# A greasy strip with charged edges: fitting a nanobody to an SCP2 domain

The target is an SCP2 domain-containing protein from bacteria, and the binder is a nanobody, a single antibody domain of 115 residues. The poses, contacts and changes in binding described here all come from computation; none has been tested at the bench.

The site poses a mixed chemical problem. Along the target's helices runs a nonpolar strip: Val99, Met103, Leu113, Val117 and Ile120. Charged residues crowd its edges, with Lys26, Lys100 and Arg118 on the positive side and Asp112 on the negative. A binder has to cover the grease without burying charge that has no partner.

Target sequence: MALSFPSLEWVEEFKRQINSSEGYKKAGATWTAGPVALIISAKPEIGLNEDWGIWLDLHQGICRDAKRVSFEEAQKAPFCITGGYARWKQVIKKELGPVKGMMQGKLRLKGDLPTIVRYIKASQELVECTTRIETKFLDE

Starting nanobody sequence: QVQLVESGGGLVQAGGSLRLSCAASGFTFPISVMAWYRQAPGKEREWVAAILSSNGNTKYADSVKGRFTISRDNAKNTVYLQMNSLKPEDTAVYYCYVLSSDEYWGQGTQVTVSA

Folding the sequences together gives this model.
Amino acid sequence: MALSFPSLEWVEEFKRQINSSEGYKKAGATWTAGPVALIISAKPEIGLNEDWGIWLDLHQGICRDAKRVSFEEAQKAPFCITGGYARWKQVIKKELGPVKGMMQGKLRLKGDLPTIVRYIKASQELVECTTRIETKFLDE
Amino acid sequence: QVQLVESGGGLVQAGGSLRLSCAASGFTFPISVMAWYRQAPGKEREWVAAILSSNGNTKYADSVKGRFTISRDNAKNTVYLQMNSLKPEDTAVYYCYVLSSDEYWGQGTQVTVSA
Repeated sequence: MALSFPSLEWVEEFKRQINSSEGYKKAGATWTAGPVALIISAKPEIGLNEDWGIWLDLHQGICRDAKRVSFEEAQKAPFCITGGYARWKQVIKKELGPVKGMMQGKLRLKGDLPTIVRYIKASQELVECTTRIETKFLDE
Repeated sequence: QVQLVESGGGLVQAGGSLRLSCAASGFTFPISVMAWYRQAPGKEREWVAAILSSNGNTKYADSVKGRFTISRDNAKNTVYLQMNSLKPEDTAVYYCYVLSSDEYWGQGTQVTVSA
């Protein structure tokens, strides 16, 4: 059954996909830089009435927790990536690389950019994990 | 058109040194990060070192800390990797990486360290 992006069920499945990914386990094996937060900016016209944050407690190739957080809570993560719904949809569909999106202003990064460069393969593996989620988009 | 031209590779005996250069040209957007990766035969490409253009902050893989130094010449838009105390395990194709409006990769330069 397709899961709405975003939803609590989608986030739970994302955690499951991360923790079953051999690619992410390898690429993220040395990650100790703390949680990563993803913010989907509100878009009331498609039913997303407030900013929707995803908190990923990533550590050494494992996602220890994945949960919904507020915008304010997401901002506490050492890495926080913000974008509109359409941009996140492009990322999930592999139409926009997340690093390219950050550099072109399509996604906004709060966090240490050289660390992101070090872990580019890990970011690609996280995107691969999202492609394994049977996703229903709110604007379709 | 964007170009990344690596040079400085070659054959060297263990304990020796090499200096890699990567000249970046044709960029219309600011360069944010310059980095080096390497790939040994039959292995995945691995990150080696990076330098942030805005403040010169550097980061190194644990396997090269204390032996390798990344640096940048702001006037030439060129990044360097000084490799000292080379080991056979450092044998690989070394790739220049530039993060600007997108990711850009060089063609690679071979480094071979003989015992």

Residues are counted straight along each chain, not by an antibody numbering scheme.

In the starting design, the binder's third loop (CDR3) does much of the work. Its Tyr97, Leu99 and Glu103 lie on the nonpolar strip, Ser101 makes a backbone hydrogen bond to target Gln104, and Asp102 pairs with target Lys100. From CDR1, Val33 touches Leu113 and Val117. From CDR2, Leu52 covers Pro114, while Lys59 pairs with Asp112. The framework adds Tyr37, Glu44 and Trp47, which meet Val117, Lys26 and Arg118. This design was the first running best.

## Y97V and L99M

Two CDR3 residues changed together. Tyr97 had lain against target Val117 and Ile120, and Leu99 against Val99, Met103 and Leu113. Predicted binding was much weaker, and the starting design remained the running best. The model found no placement it could trust, so the new contacts cannot be read. Both new side chains are nonpolar, so polarity does not explain the loss, and this mutant alone cannot say which change caused it.

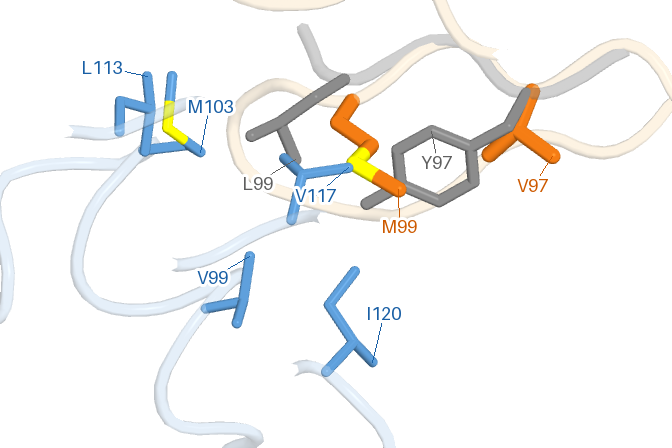
Binder changes Y97V and L99M near target Val99, Met103, Leu113, Val117 and Ile120, with old side chains in gray, new ones in orange and target residues in blue. Throughout, dashed lines are the polar contacts of just the one model drawn; the text follows the consensus of the predictions, so the two can differ.

## Y97V

Here the valine at 97 was tried alone, with Leu99 kept. Tyr97's partners were again target Val117 and Ile120. Computed binding went down sharply, and the running best did not change. No reliable pose emerged. Valine is nonpolar but much smaller than tyrosine and has no ring, so it probably covers too little of this pair. The change at 97 is therefore damaging by itself, while L99M remains unjudged.

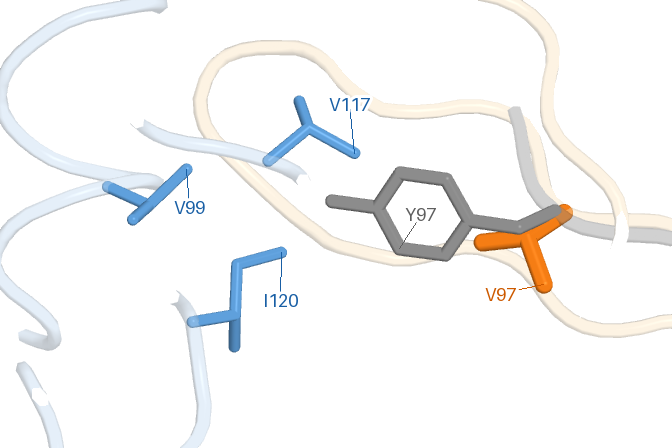
Binder change Y97V, laid onto the earlier pose, near target Val99, Val117 and Ile120.

## V33I

Val33, in CDR1, rested on target Leu113 and Val117. This mutant replaced it with isoleucine, which is slightly larger and just as nonpolar. Predicted binding was stronger, and V33I became part of the running best. Ile33 kept both contacts and added Pro114, while Lys59 of the binder gained a hydrogen bond to target Thr115. The likely reason is the extra nonpolar surface offered to a nonpolar patch.

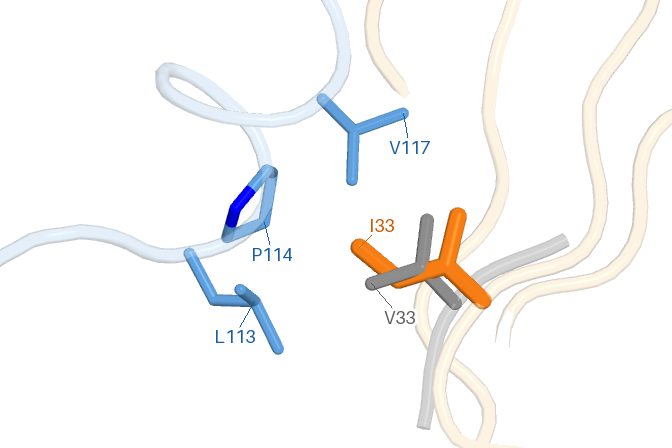
Binder change V33I beside target Leu113, Pro114 and Val117.

## D102I

Asp102, in CDR3, both touched target Lys100 and formed a salt bridge with it. The change put a nonpolar isoleucine there. The result was a large drop in predicted binding, and the V33I design stayed the running best. The binder settled in a different pose, in which Ile102 held no lasting contact with the target. Isoleucine cannot answer a lysine's positive charge, which probably contributed to the loss.

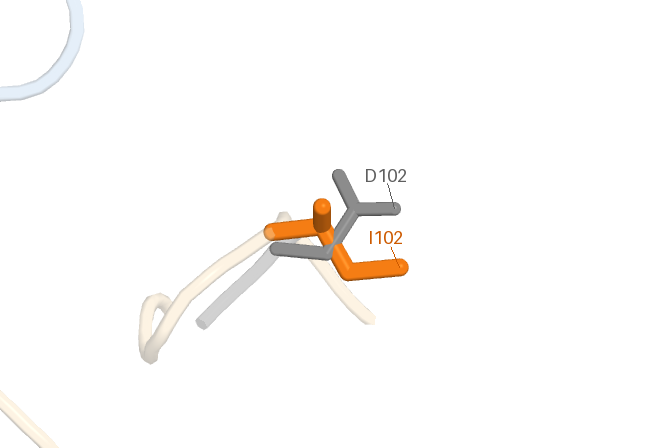
Binder change D102I, with the old binder laid onto the new pose and no target residue close enough to be drawn.

## I33V and L52F

This mutant returned position 33 to valine and put phenylalanine at 52 in CDR2, where Leu52 had covered target Pro114. Ile33 had been touching Leu113, Pro114 and Val117. Computed binding fell steeply, and the running best kept Ile33 and Leu52. The pose was too uncertain to read contacts from.

Undoing V33I simply restores the starting design, so this mutant is that design plus L52F. Its loss was larger than the gain V33I had brought, which points to the phenylalanine. Its bulk may be hard to fit over Pro114.

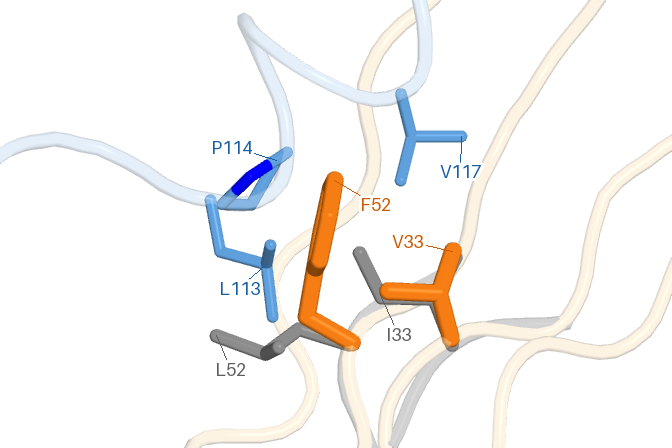
Binder changes I33V and L52F, laid onto the earlier pose, near target Leu113, Pro114 and Val117.

## F29Y and S101D

Phe29, in CDR1, had no steady contact with the target, while Ser101 in CDR3 supplied the backbone hydrogen bond to target Gln104. They became tyrosine and aspartate. Predicted binding was far weaker, so neither change was carried forward. With no dependable pose, the contacts do not explain the result, and the two changes cannot be separated here.

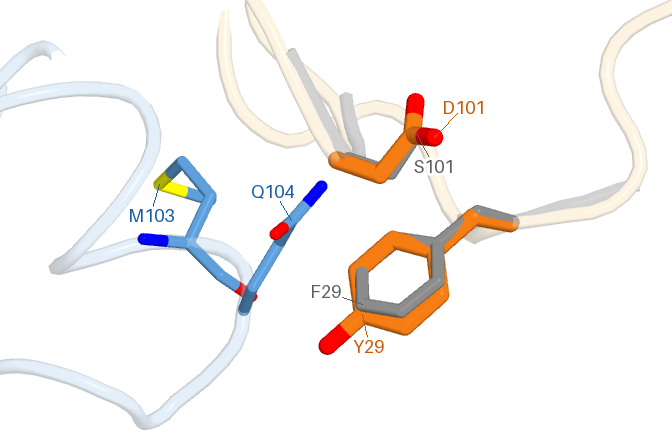
Binder changes F29Y and S101D, laid onto the earlier pose, near target Met103 and Gln104.

## F29M

Phe29 was next changed alone, to methionine. It still had no steady target contact to lose. Even so, predicted binding was weaker, though not drastically, and Phe29 stayed in the running best. Met29 made no steady contact either, and the hydrogen bond from the binder's Lys59 to target Thr115 disappeared. Methionine is nonpolar but lacks a ring, so Phe29 may matter for its aromatic bulk within the binder; the contacts do not settle it.

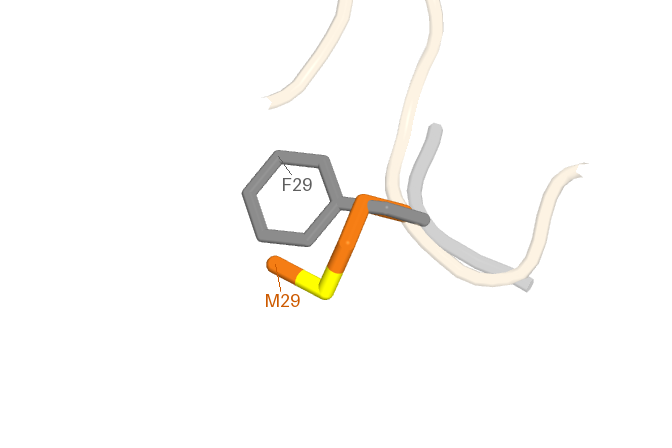
Binder change F29M, with the old binder laid onto the new pose and no target residue close enough to be drawn.

## S101K

Ser101, with its backbone hydrogen bond to target Gln104, became lysine, which is long and positively charged. Computed binding went down by a wide margin, and serine was retained. The pose shifted, and Lys101 had no lasting hold on the target. A positive charge is probably unwelcome on a surface that already carries Lys100.

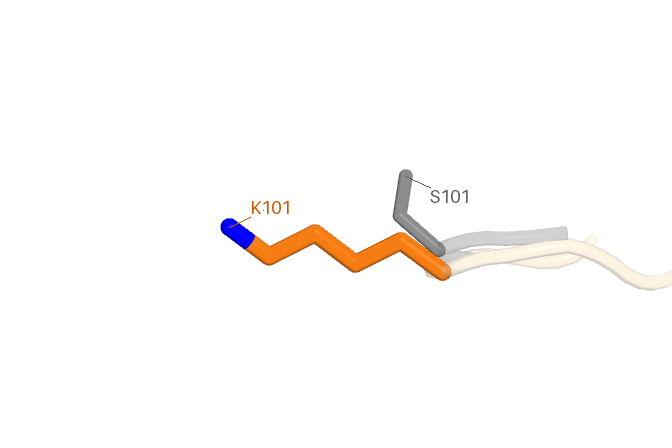
Binder change S101K, with the old binder laid onto the new pose and no target residue close enough to be drawn.

## S101R

Arginine at the same position tested another long, positive side chain in place of Ser101 and its link to Gln104. Again predicted binding was much weaker, leaving the running best as it was. The binder moved to a different pose, and Arg101 made no steady contact. The same clash of like charges is a reasonable inference.

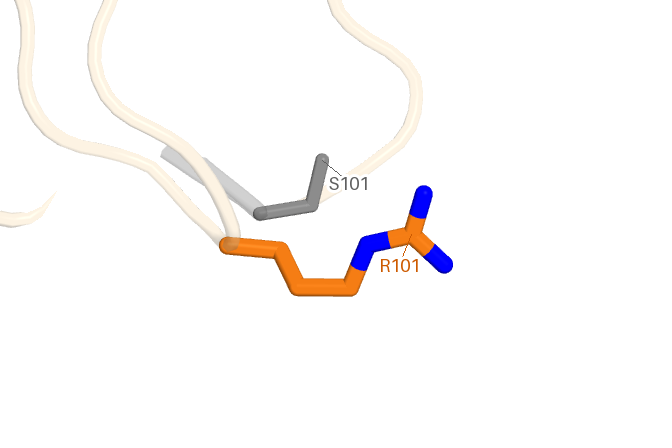
Binder change S101R, with the old binder laid onto the new pose and no target residue close enough to be drawn.

## Y97G and S101T

This mutant removed the whole side chain of Tyr97, which had covered target Val117 and Ile120, and turned Ser101, the partner of Gln104, into threonine. Predicted binding dropped heavily, and both original residues were kept. No trustworthy pose was found. Glycine has no side chain to cover the nonpolar pair, which may explain much of the loss, but threonine's share is unknown.

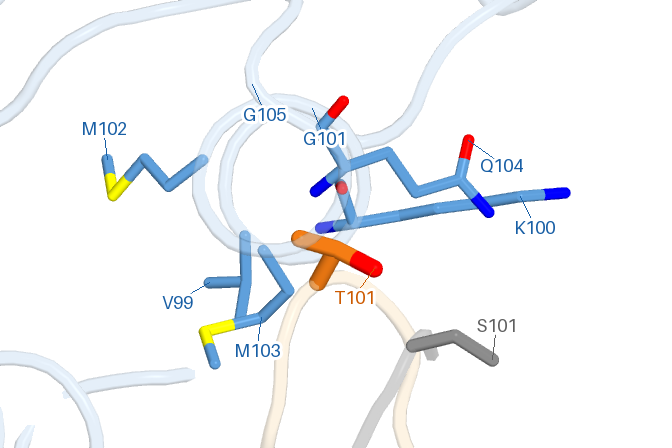
Binder change S101T, laid onto the earlier pose, near target Val99 through Gly105.

## L99T

Leu99, in the middle of CDR3, touched target Val99, Met103 and Leu113. Threonine is smaller and carries a polar group. Computed binding was far lower with it, and Leu99 remained in the running best. The model gave no firm pose. A polar, shorter side chain is likely a poor match for three nonpolar neighbors.

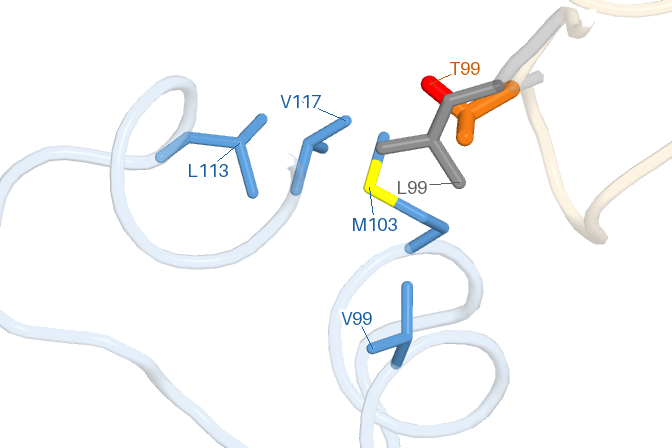
Binder change L99T, laid onto the earlier pose, near target Val99, Met103, Leu113 and Val117.

## Y97F

Phenylalanine keeps tyrosine's ring but drops its hydroxyl. The residue it replaced, Tyr97, sat on target Val117 and Ile120. Predicted binding went up, and the running best now carried V33I and Y97F. Phe97 kept both contacts, although Lys59 lost its hydrogen bond to Thr115 and the binder's Leu99 lost touch with target Val99. A fully nonpolar ring probably suits this pair better than one with a polar group.

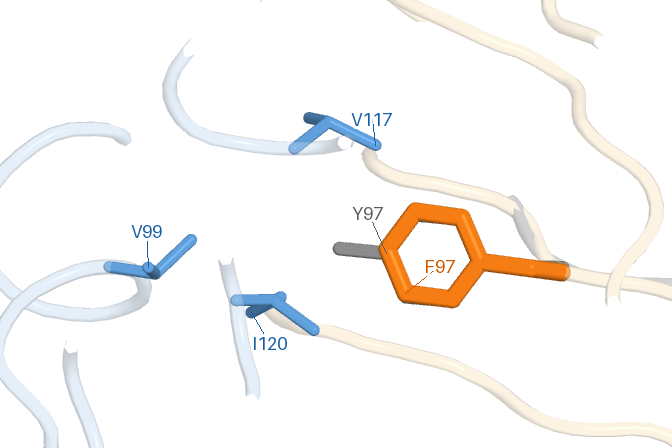
Binder change Y97F near target Val99, Val117 and Ile120.

## F97N and D102E

Phe97, on target Val117 and Ile120, became asparagine, while Asp102, paired with Lys100, became glutamate. Predicted binding was much weaker, and the running best kept Phe97 and Asp102. No pose was clear enough to interpret. Asparagine is polar and has no ring, a likely mismatch for the nonpolar pair. Glutamate keeps the negative charge, but its own effect cannot be separated out.

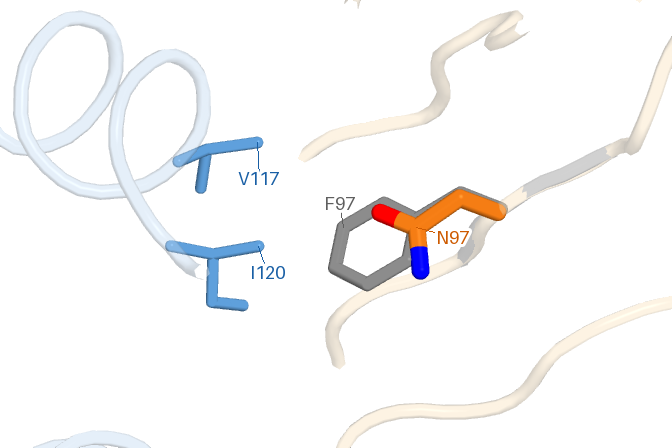
Binder change F97N, laid onto the earlier pose, near target Val117 and Ile120.

## E103F

Glu103, near the end of CDR3, lay against target Val99 and Ile120 despite its charge. This mutant gave those nonpolar residues a phenylalanine instead. Computed binding was far weaker, and Glu103 stayed. The model could not place the mutant with confidence. On polarity alone the change looks sensible, so the contacts do not explain this result.

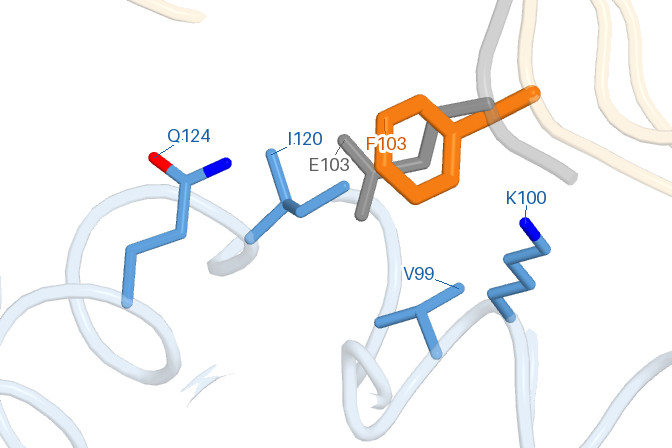
Binder change E103F near target Val99, Lys100, Ile120 and Gln124.

## S101D

Aspartate replaced Ser101 alone, this time with Phe97 in place. The serine's contact was its backbone hydrogen bond to target Gln104. Predicted binding was essentially unchanged, so the running best kept serine. Asp101 made the same backbone bond, and the binder's Leu99 regained contact with target Val99. Aspartate is compact and negative, which may be why it was tolerated where lysine and arginine were not.

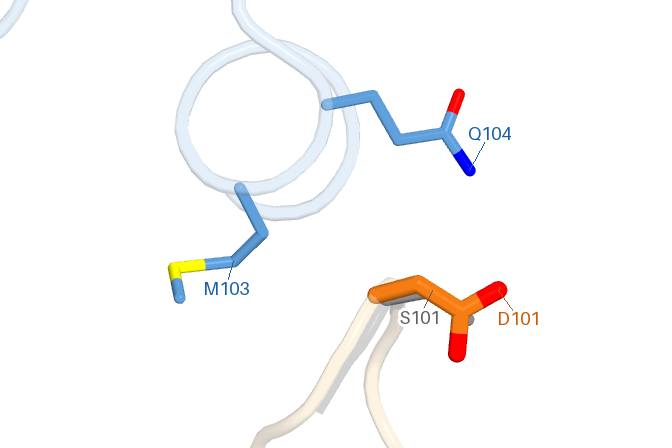
Binder change S101D near target Met103 and Gln104.

## F29S

Phe29 now grazed target Met103. Serine took its place, trading a large aromatic side chain for a small polar one. Predicted binding was much weaker, and Phe29 was kept. No reliable pose came out. Such a slight contact hardly accounts for so large a loss; Phe29 may instead help hold the binder's own loop in shape.

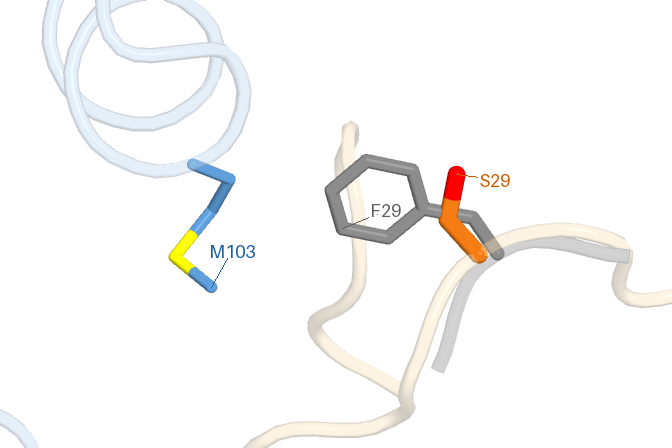
Binder change F29S, laid onto the earlier pose, near target Met103.

## L52Q and E103F

Leu52, on target Pro114, became glutamine, and phenylalanine returned at 103 in place of the glutamate that touched Val99 and Ile120. Predicted binding was stronger, and both changes joined V33I and Y97F in the running best. Gln52 still covered Pro114, and Phe103 still met Val99 and Ile120, though Asp102 lost its salt bridge with Lys100. Phe103 offers nonpolar surface to nonpolar partners, but E103F had done badly alone. The gain therefore depended on L52Q being present, for reasons the contacts do not show.

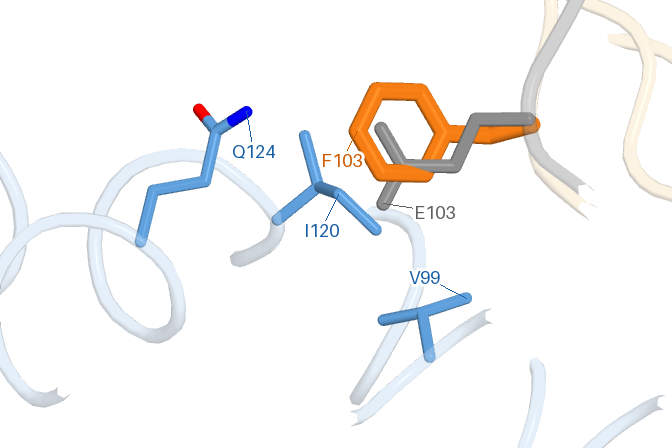
Binder change E103F near target Val99, Ile120 and Gln124.

## F97L and F103W

Both CDR3 phenylalanines changed: Phe97, on target Val117 and Ile120, to leucine, and Phe103, on Val99 and Ile120, to tryptophan. Computed binding went down severely, and the running best held. Leu97 only grazed its two partners, while Trp103 kept both of its own and added Val117. Losing the ring at 97 is a plausible cause, but tryptophan's part was not isolated.

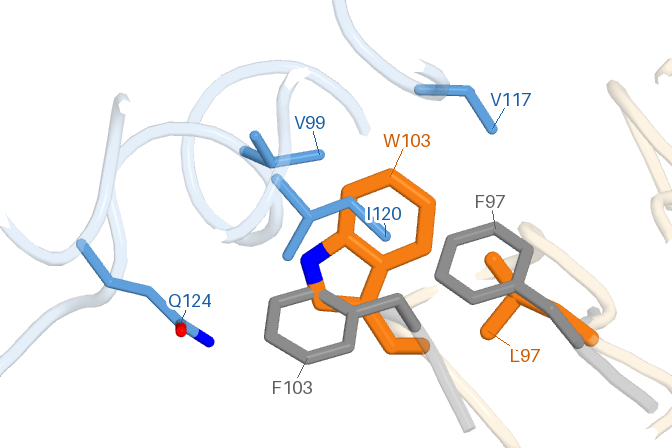
Binder changes F97L and F103W near target Val99, Val117, Ile120 and Gln124.

## The final design

The overall best carries V33I, L52Q, Y97F and E103F. Its predicted binding is far stronger than that of the starting design, and its modelled pose is confident.

Final nanobody sequence: QVQLVESGGGLVQAGGSLRLSCAASGFTFPISIMAWYRQAPGKEREWVAAIQSSNGNTKYADSVKGRFTISRDNAKNTVYLQMNSLKPEDTAVYYCFVLSSDFYWGQGTQVTVSA

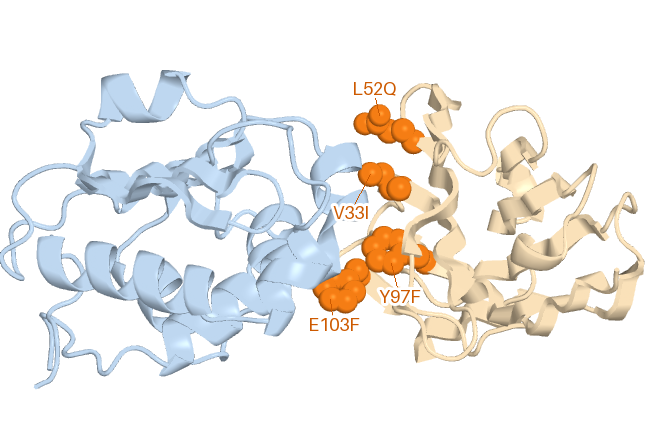
The whole final complex, with the target in pale blue, the binder in pale orange and the changed side chains as orange spheres.

## What this target wants from a binder

The predictions favor a nonpolar CDR3 centered on positions 97 and 99. Position 97 wants an aromatic ring over target Val117 and Ile120, with phenylalanine ahead of tyrosine. Valine failed there alone, and glycine, asparagine and leucine appeared only in losing pairs. Position 99 suits leucine; threonine failed, and methionine is unresolved.

At 33, isoleucine is favored over valine. At 52, phenylalanine looks too bulky, while glutamine is known only alongside Phe103. Phenylalanine at 103 should be treated as conditional on that partner.

Near the target's positive charges, keep Asp102 and avoid isoleucine there. Its salt bridge with Lys100 seems less essential than the residue itself, since the final design keeps the contact without the bridge. At 101, serine or aspartate is expected to preserve the backbone bond to Gln104, whereas lysine and arginine should be avoided. Finally, leave Phe29 alone: methionine and serine both weakened predicted binding, although this residue hardly meets the target.